Biochemist: The target is an SCP2 domain-containing protein from Vulcanisaeta: MPEDPFELLNSMTQQALPKIASKVTGPVKVFQFTGEGYEPFYVEIGGGTVKLTKGTHKSPTATIQVNKDNLLKMIKGQLDAMQAYFSGAIKVMGNIMDAASLIDVINTARKP

The starting nanobody is: EVQLVESGGGLVQAGGSLRLSCVASGIISDDNIMAWYRQPPGNERDWVATIWGSRTYYADSVKGRFTVSRDNAKNTLYLQMNSLEPEDTATYYCWDRLSNIWGQGTLVTVSS

Backbone model:
Amino acid sequence: MPEDPFELLNSMTQQALPKIASKVTGPVKVFQFTGEGYEPFYVEIGGGTVKLTKGTHKSPTATIQVNKDNLLKMIKGQLDAMQAYFSGAIKVMGNIMDAASLIDVINTARKP
Amino acid sequence: EVQLVESGGGLVQAGGSLRLSCVASGIISDDNIMAWYRQPPGNERDWVATIWGSRTYYADSVKGRFTVSRDNAKNTLYLQMNSLEPEDTATYYCWDRLSNIWGQGTLVTVSS
Repeated sequence: MPEDPFELLNSMTQQALPKIASKVTGPVKVFQFTGEGYEPFYVEIGGGTVKLTKGTHKSPTATIQVNKDNLLKMIKGQLDAMQAYFSGAIKVMGNIMDAASLIDVINTARKP
Repeated sequence: EVQLVESGGGLVQAGGSLRLSCVASGIISDDNIMAWYRQPPGNERDWVATIWGSRTYYADSVKGRFTVSRDNAKNTLYLQMNSLEPEDTATYYCWDRLSNIWGQGTLVTVSS
């Protein structure tokens, strides 16, 4: 069965909350994911937690345009997010440094 | 304000090596993202390599052949280019993300 990026990322970040708690403090930032192969969803990071919600947020901090295959690779650590950005595999609308912070949270959550 | 000056370009036979330098008039720090781009004759400017702190990223076409590095004491970004191919012929530009400033470029011609 094909993996769902929403379910994979949600499961990973929720299991890793103790490891990433210090990286998700401060004001809430909203990262919208859109692209081919999955339902749009957004990630809210802040106040010590990570929350994923299906749908399109009205005012995201940044929007990440990426197809399903590349998104799954990024979540699994098989495609570096900065590599993806410069190579054109993802497009980021909004503050790239905020998006890089999200990727740092994902990378930390992936580690045992 | 940041100014960037590239040097080290020239004519080289295929299989040869060149080292490009980019001297910055501002401070190069671990937080700053700097990159090399190239513009082949008659084509768009293409990404080549990026450095951010100790992290480096490369376009697939140059991976394993090119190495980006920096010397903070000299405010200099380097691009070591090995195993050069005719397809590497281009004007090479240094770019600073924070200022969005480009250098004037240095021409590299790789003869077959």

How does it sit?

Structural biologist: Its I33 in CDR1, framework W47 and T50 in CDR2 gather around target F86, on a helix. W47 also reaches target Q83 and S87. In CDR2, W52 lies against target M82 and M97, Y57 covers M82 and Q83, and Y58 makes a backbone hydrogen bond to Q83. Numbering is sequential along each chain. All structures and effects here are computed predictions, judged at the interface, rather than measurements.

Biochemist: Does D30S strengthen or weaken the complex?

Structural biologist: Neither, in the prediction. This CDR1 position makes no lasting contact as aspartate or serine, although binder R97 now settles against target I96. We keep the starting design.

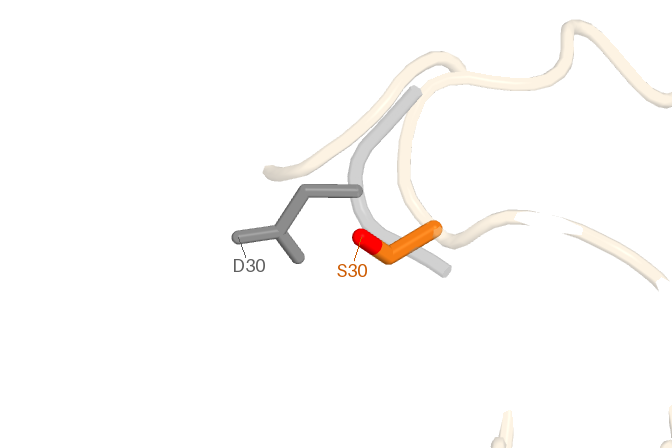
D30S has no target residue close enough to draw; close-ups show old side chains gray, new ones orange and target residues blue. These views use one predicted model apiece and draw its polar contacts as dashes; some don't hold up in repeat predictions, and the text doesn't count them.

Biochemist: Does T50L/Y57L/Y58S leave binding unchanged?

Structural biologist: No, predicted binding drops sharply. These CDR2 residues met target F86, M82 and Q83, and the mutant cannot be placed reliably. Crowding F86 or losing the ring at 57 might be responsible.

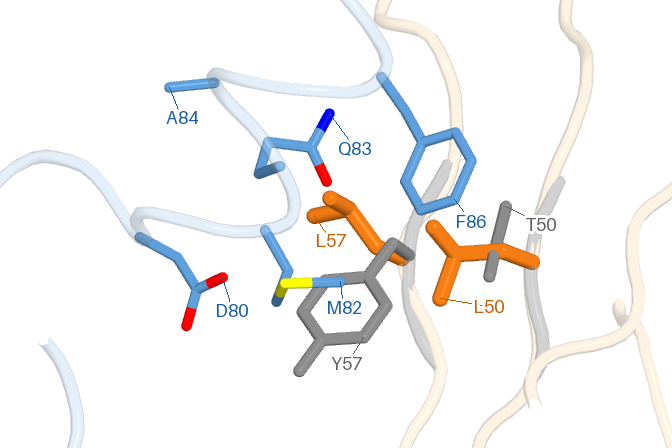
Y57L and T50L, overlaid on the earlier pose, near target M82, Q83 and F86.

Biochemist: What is the expected outcome of Y58R?

Structural biologist: Probably unchanged binding. The hydrogen bond to target Q83 survives, presumably because it uses the binder's backbone and needs no particular side chain.

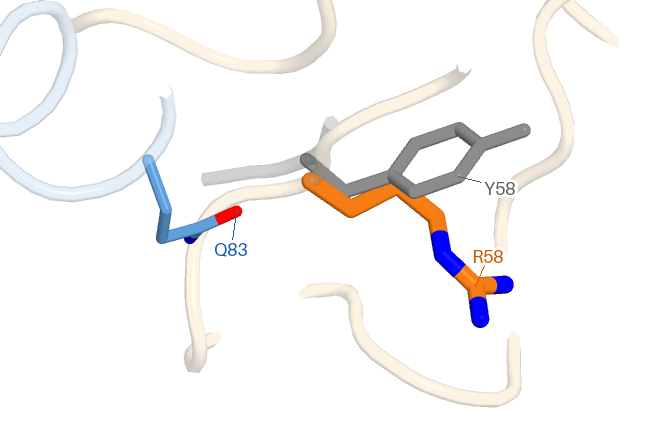
Y58R beside target Q83.

Biochemist: Suppose I claim I33Y/Y57F/Y58R binds better than the current lead. Agree?

Structural biologist: Disagree; it is predicted to be far worse, with no trustworthy pose. Y58R was tolerated alone, so suspicion falls on the bulky tyrosine at 33, where isoleucine met target F86, or the lost hydroxyl at 57.

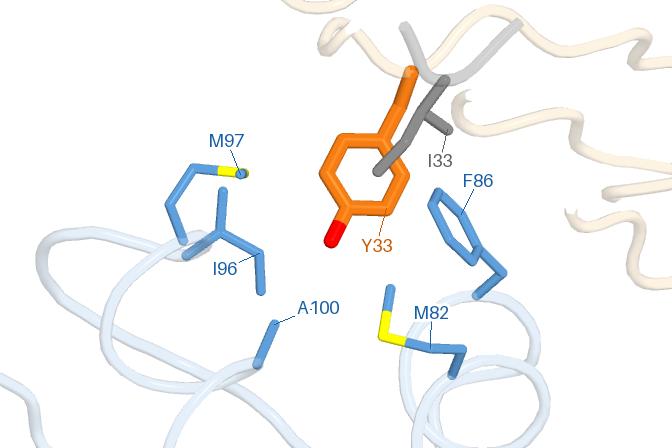
I33Y among target M82, F86, I96 and M97.

Biochemist: Is binding lost with I33L/Y58L/A59P?

Structural biologist: Yes, it declines steeply in the model, and the placement becomes uncertain. Leucine reshapes a contact with target F86, while proline, replacing a CDR2 alanine that only grazed Q83, could distort the neighboring backbone hydrogen bond.

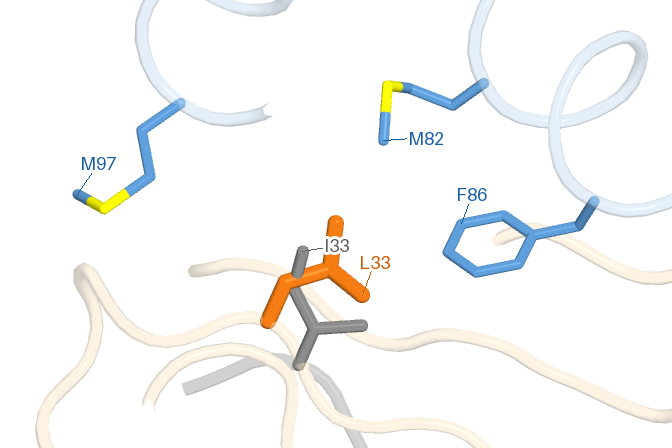
I33L near target M82, F86 and M97.

Biochemist: Does T50M/Y57F/A59P strengthen or weaken the complex?

Structural biologist: It is predicted to weaken it greatly, again without a dependable pose. Methionine may be too long for threonine's place against target F86, but Y57F and A59P also appeared in earlier setbacks, so the cause stays open.

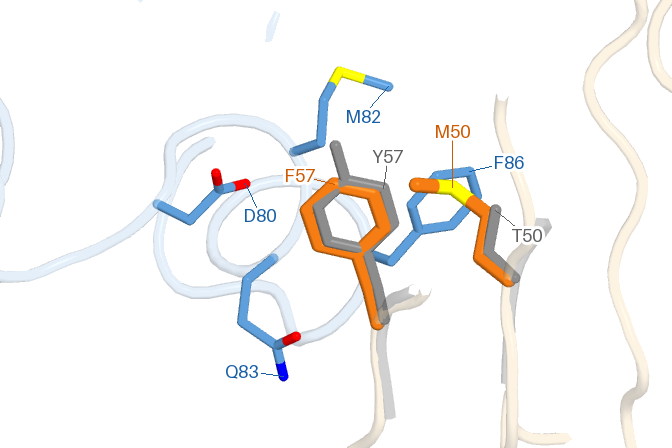
Y57F and T50M, superimposed on the earlier pose, beside target M82, Q83 and F86.

Biochemist: Does R97A leave binding unchanged?

Structural biologist: No, predicted binding rises greatly. The CDR3 arginine only brushed target I96, whereas alanine nestles against target M97. Binder I33 gains contacts with M82 and M97, and framework Y37 reaches F86. Removing a long, charged side chain apparently lets the hydrophobic surfaces close together. This becomes the current lead.

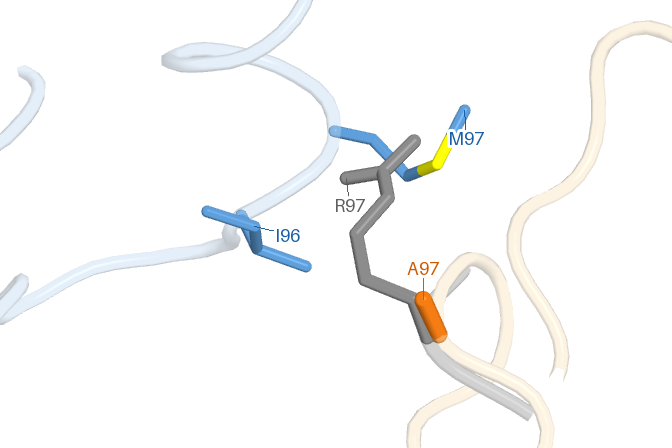
R97A near target I96 and M97, with the old binder laid onto the new pose.

Biochemist: What should we expect from R55N/Y57W/L98M?

Structural biologist: Probably similar binding. W57 adds a hydrogen bond to target D80 while still covering M82 and Q83. However, position 55 in CDR2 loses its faint touch on target D104, and 98 in CDR3 loosens against M97. Binder I33 also leaves I96, and W52 leaves D104. Gains and losses may cancel, and the lead stays.

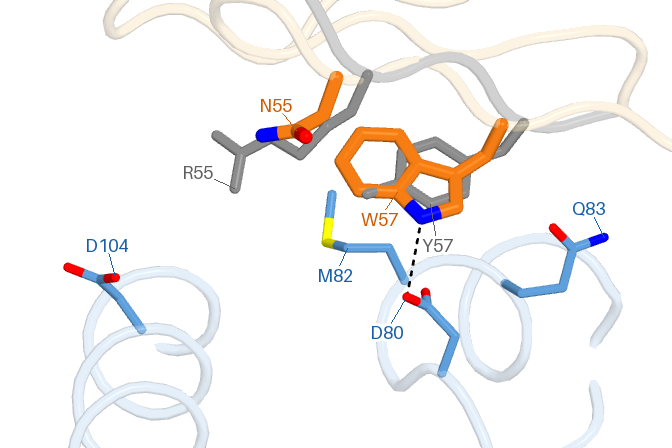
Y57W and R55N with target D80, M82, Q83 and D104.

Biochemist: I propose that D31N/R55S/A97I beats the current lead. Do you agree?

Structural biologist: No, its predicted binding is much poorer. Positions 31, in CDR1, and 55 give up only marginal contacts with target M97 and D104. The new isoleucine reaches target I96 and M97, but binder I33 loses both, suggesting that bulk at 97 wedges the surfaces apart.

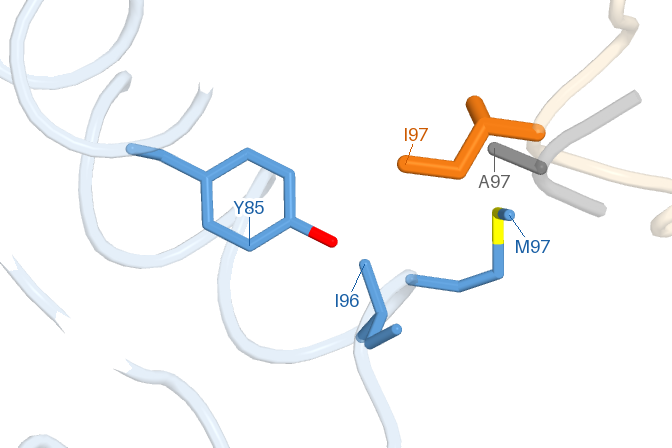
A97I beside target Y85, I96 and M97.

Biochemist: Is binding lost with N32D/T50S/Y58W?

Structural biologist: No, the prediction shows a clear gain. Position 32 in CDR1 still skims target M97, S50 still meets F86, and W58 keeps the backbone bond to Q83. Binder A35 in CDR1 now also touches F86. The smaller serine may let that ring sit deeper, though no mutation can be credited alone. All three join R97A in the current lead.

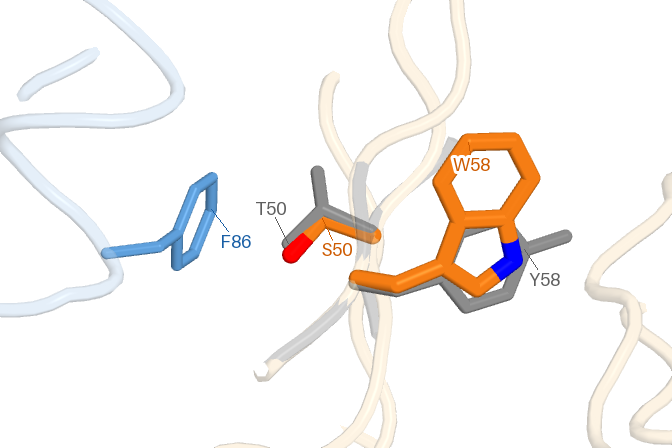
T50S and Y58W, shown with target F86.

Biochemist: Does A97R strengthen or weaken that complex?

Structural biologist: It weakens it severely in the prediction. In the lead, A97 rests on target M97 and makes a backbone hydrogen bond to target N95, in a loop. With arginine restored, no convincing pose emerges, which supports the idea that space here is tight.

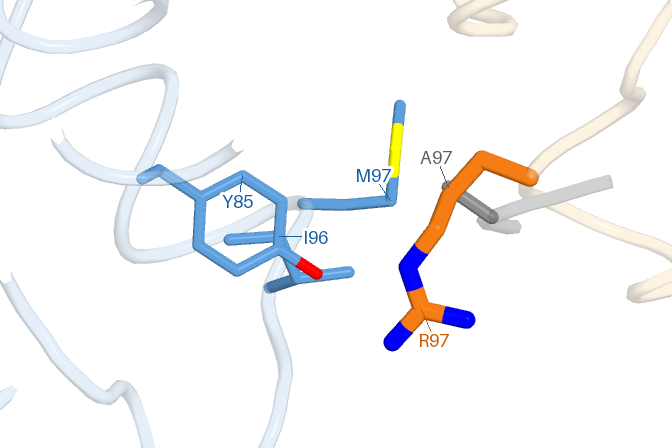
A97R near target Y85, I96 and M97.

Biochemist: Does D32S leave binding unchanged?

Structural biologist: Yes, as modelled. Either residue just grazes target M97, so the negative charge seems dispensable. The lead keeps D32.

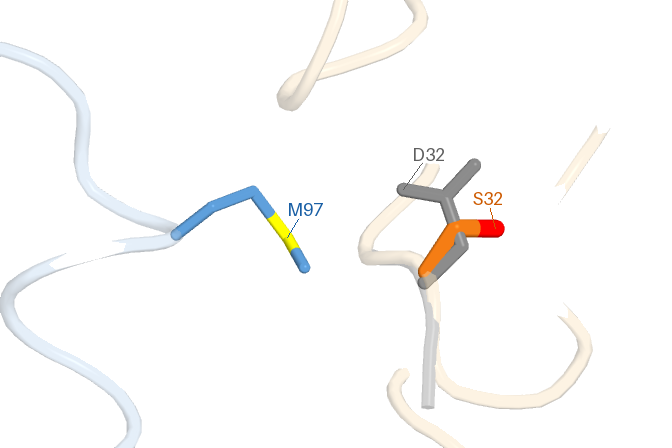
D32S beside target M97.

Biochemist: What outcome is expected for D32E/I33V/R55G?

Structural biologist: Probably diminished binding. E32 remains peripheral. Valine, one carbon shorter than isoleucine, keeps target M82, F86 and M97 but misses I96. Glycine removes the salt bridge that R55 makes with target D104 in this lead. Either loss could matter.

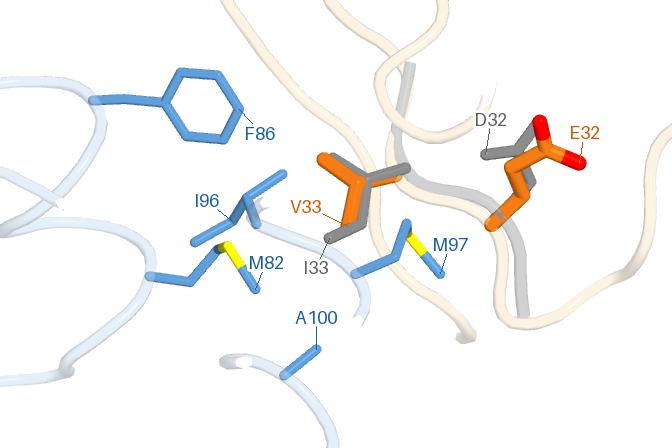
I33V and D32E with target M82, F86, I96 and M97.

Biochemist: Would you agree that D31R/I33Q/L98S outdoes the current lead?

Structural biologist: No, it is predicted to bind far worse, and its position is unresolved. D31 hardly met the target, but I33 and L98 both pressed on target M97. Polar replacements probably suit that greasy patch poorly.

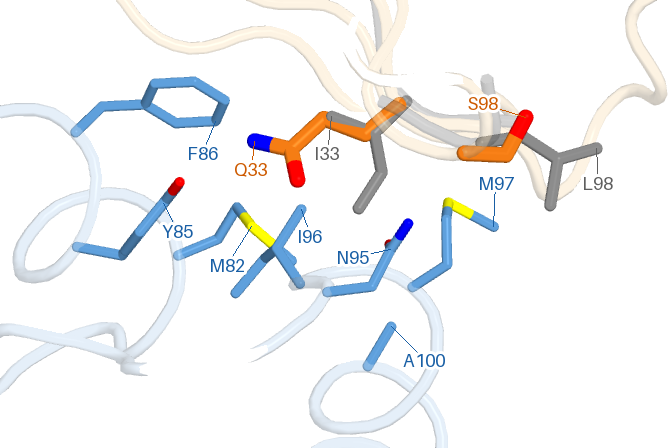
I33Q and L98S, overlaid on the earlier pose, near target M82, F86, I96 and M97.

Biochemist: Is binding lost with W52L/W95G/A97L?

Structural biologist: Yes, predicted binding falls heavily, leaving no credible pose. W52 covered target M82, A100 and I103, and the binder's W95 in CDR3 lay against F86. Removing two broad rings while enlarging position 97 offers several possible causes.

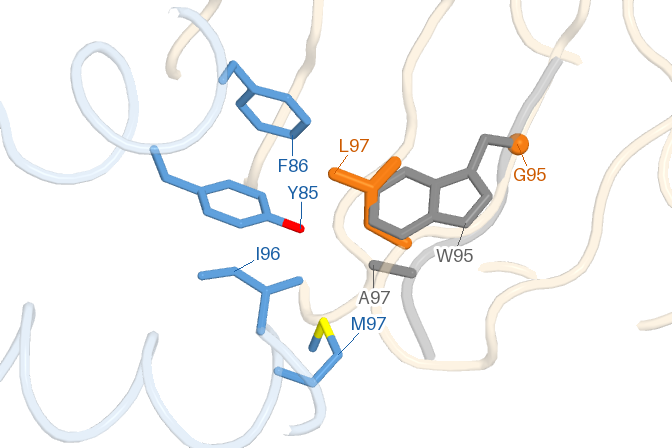
A97L and W95G, superimposed on the earlier pose, near target Y85, F86, I96 and M97.

Biochemist: Does D32E/I33V/W52I strengthen or weaken the complex?

Structural biologist: It weakens it greatly, by prediction. E32 still skims target M97, but I52 makes no stable contact and V33 keeps only F86 and M97. Binder A35 and Y37 lose F86, and A97 loses its bond to N95, though R55 finds a salt bridge with target D80. The earlier mutant with D32E/I33V suffered less, which points toward losing the tryptophan, although that mutant also carried R55G.

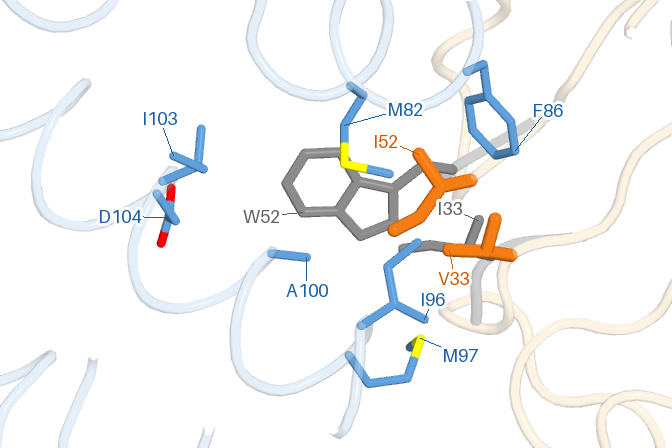
I33V and W52I with target M82, F86, M97, A100 and I103.

Biochemist: Which design comes out best overall?

Structural biologist: The one carrying N32D/T50S/Y58W/R97A, with a confidently modelled interface and predicted binding far better than the start: EVQLVESGGGLVQAGGSLRLSCVASGIISDDDIMAWYRQPPGNERDWVASIWGSRTYWADSVKGRFTVSRDNAKNTLYLQMNSLEPEDTATYYCWDALSNIWGQGTLVTVSS

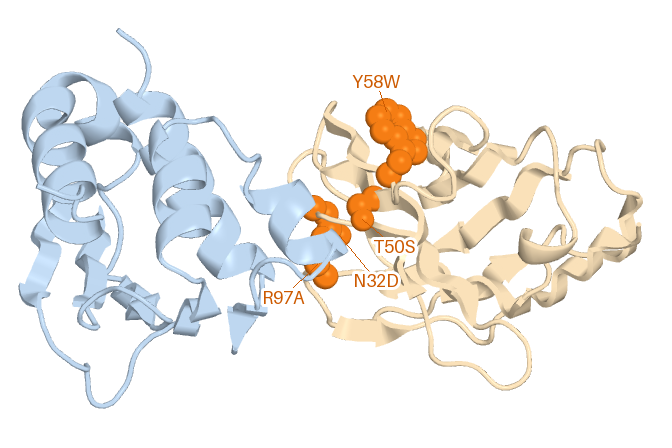
The final complex, with the target pale blue, the binder pale orange and side chains that differ from the start as orange spheres.

Biochemist: So what does this target want from a binder?

Structural biologist: The predictions favor close hydrophobic packing around its M82, F86 and M97. Binder I33 spans all three plus I96, while A35, Y37, W47, S50 and W95 enclose F86. They favor broad aromatic rings at 52, over target M82, A100 and I103, and at 57, over D80, M82 and Q83, with leucine at 98 against M97. The clearest preference is small alanine at binder position 97.

At the rim, R55 pairs with target D104, and position 58 bonds to Q83 through its backbone, accepting tyrosine, arginine or tryptophan. Positions 30 and 32 tolerate serine. Above all, the predictions argue against bulk at 97. They also discourage replacing I33 or W52, enlarging 50, or putting proline at 59 or serine at 98, though those changes appear only in combinations.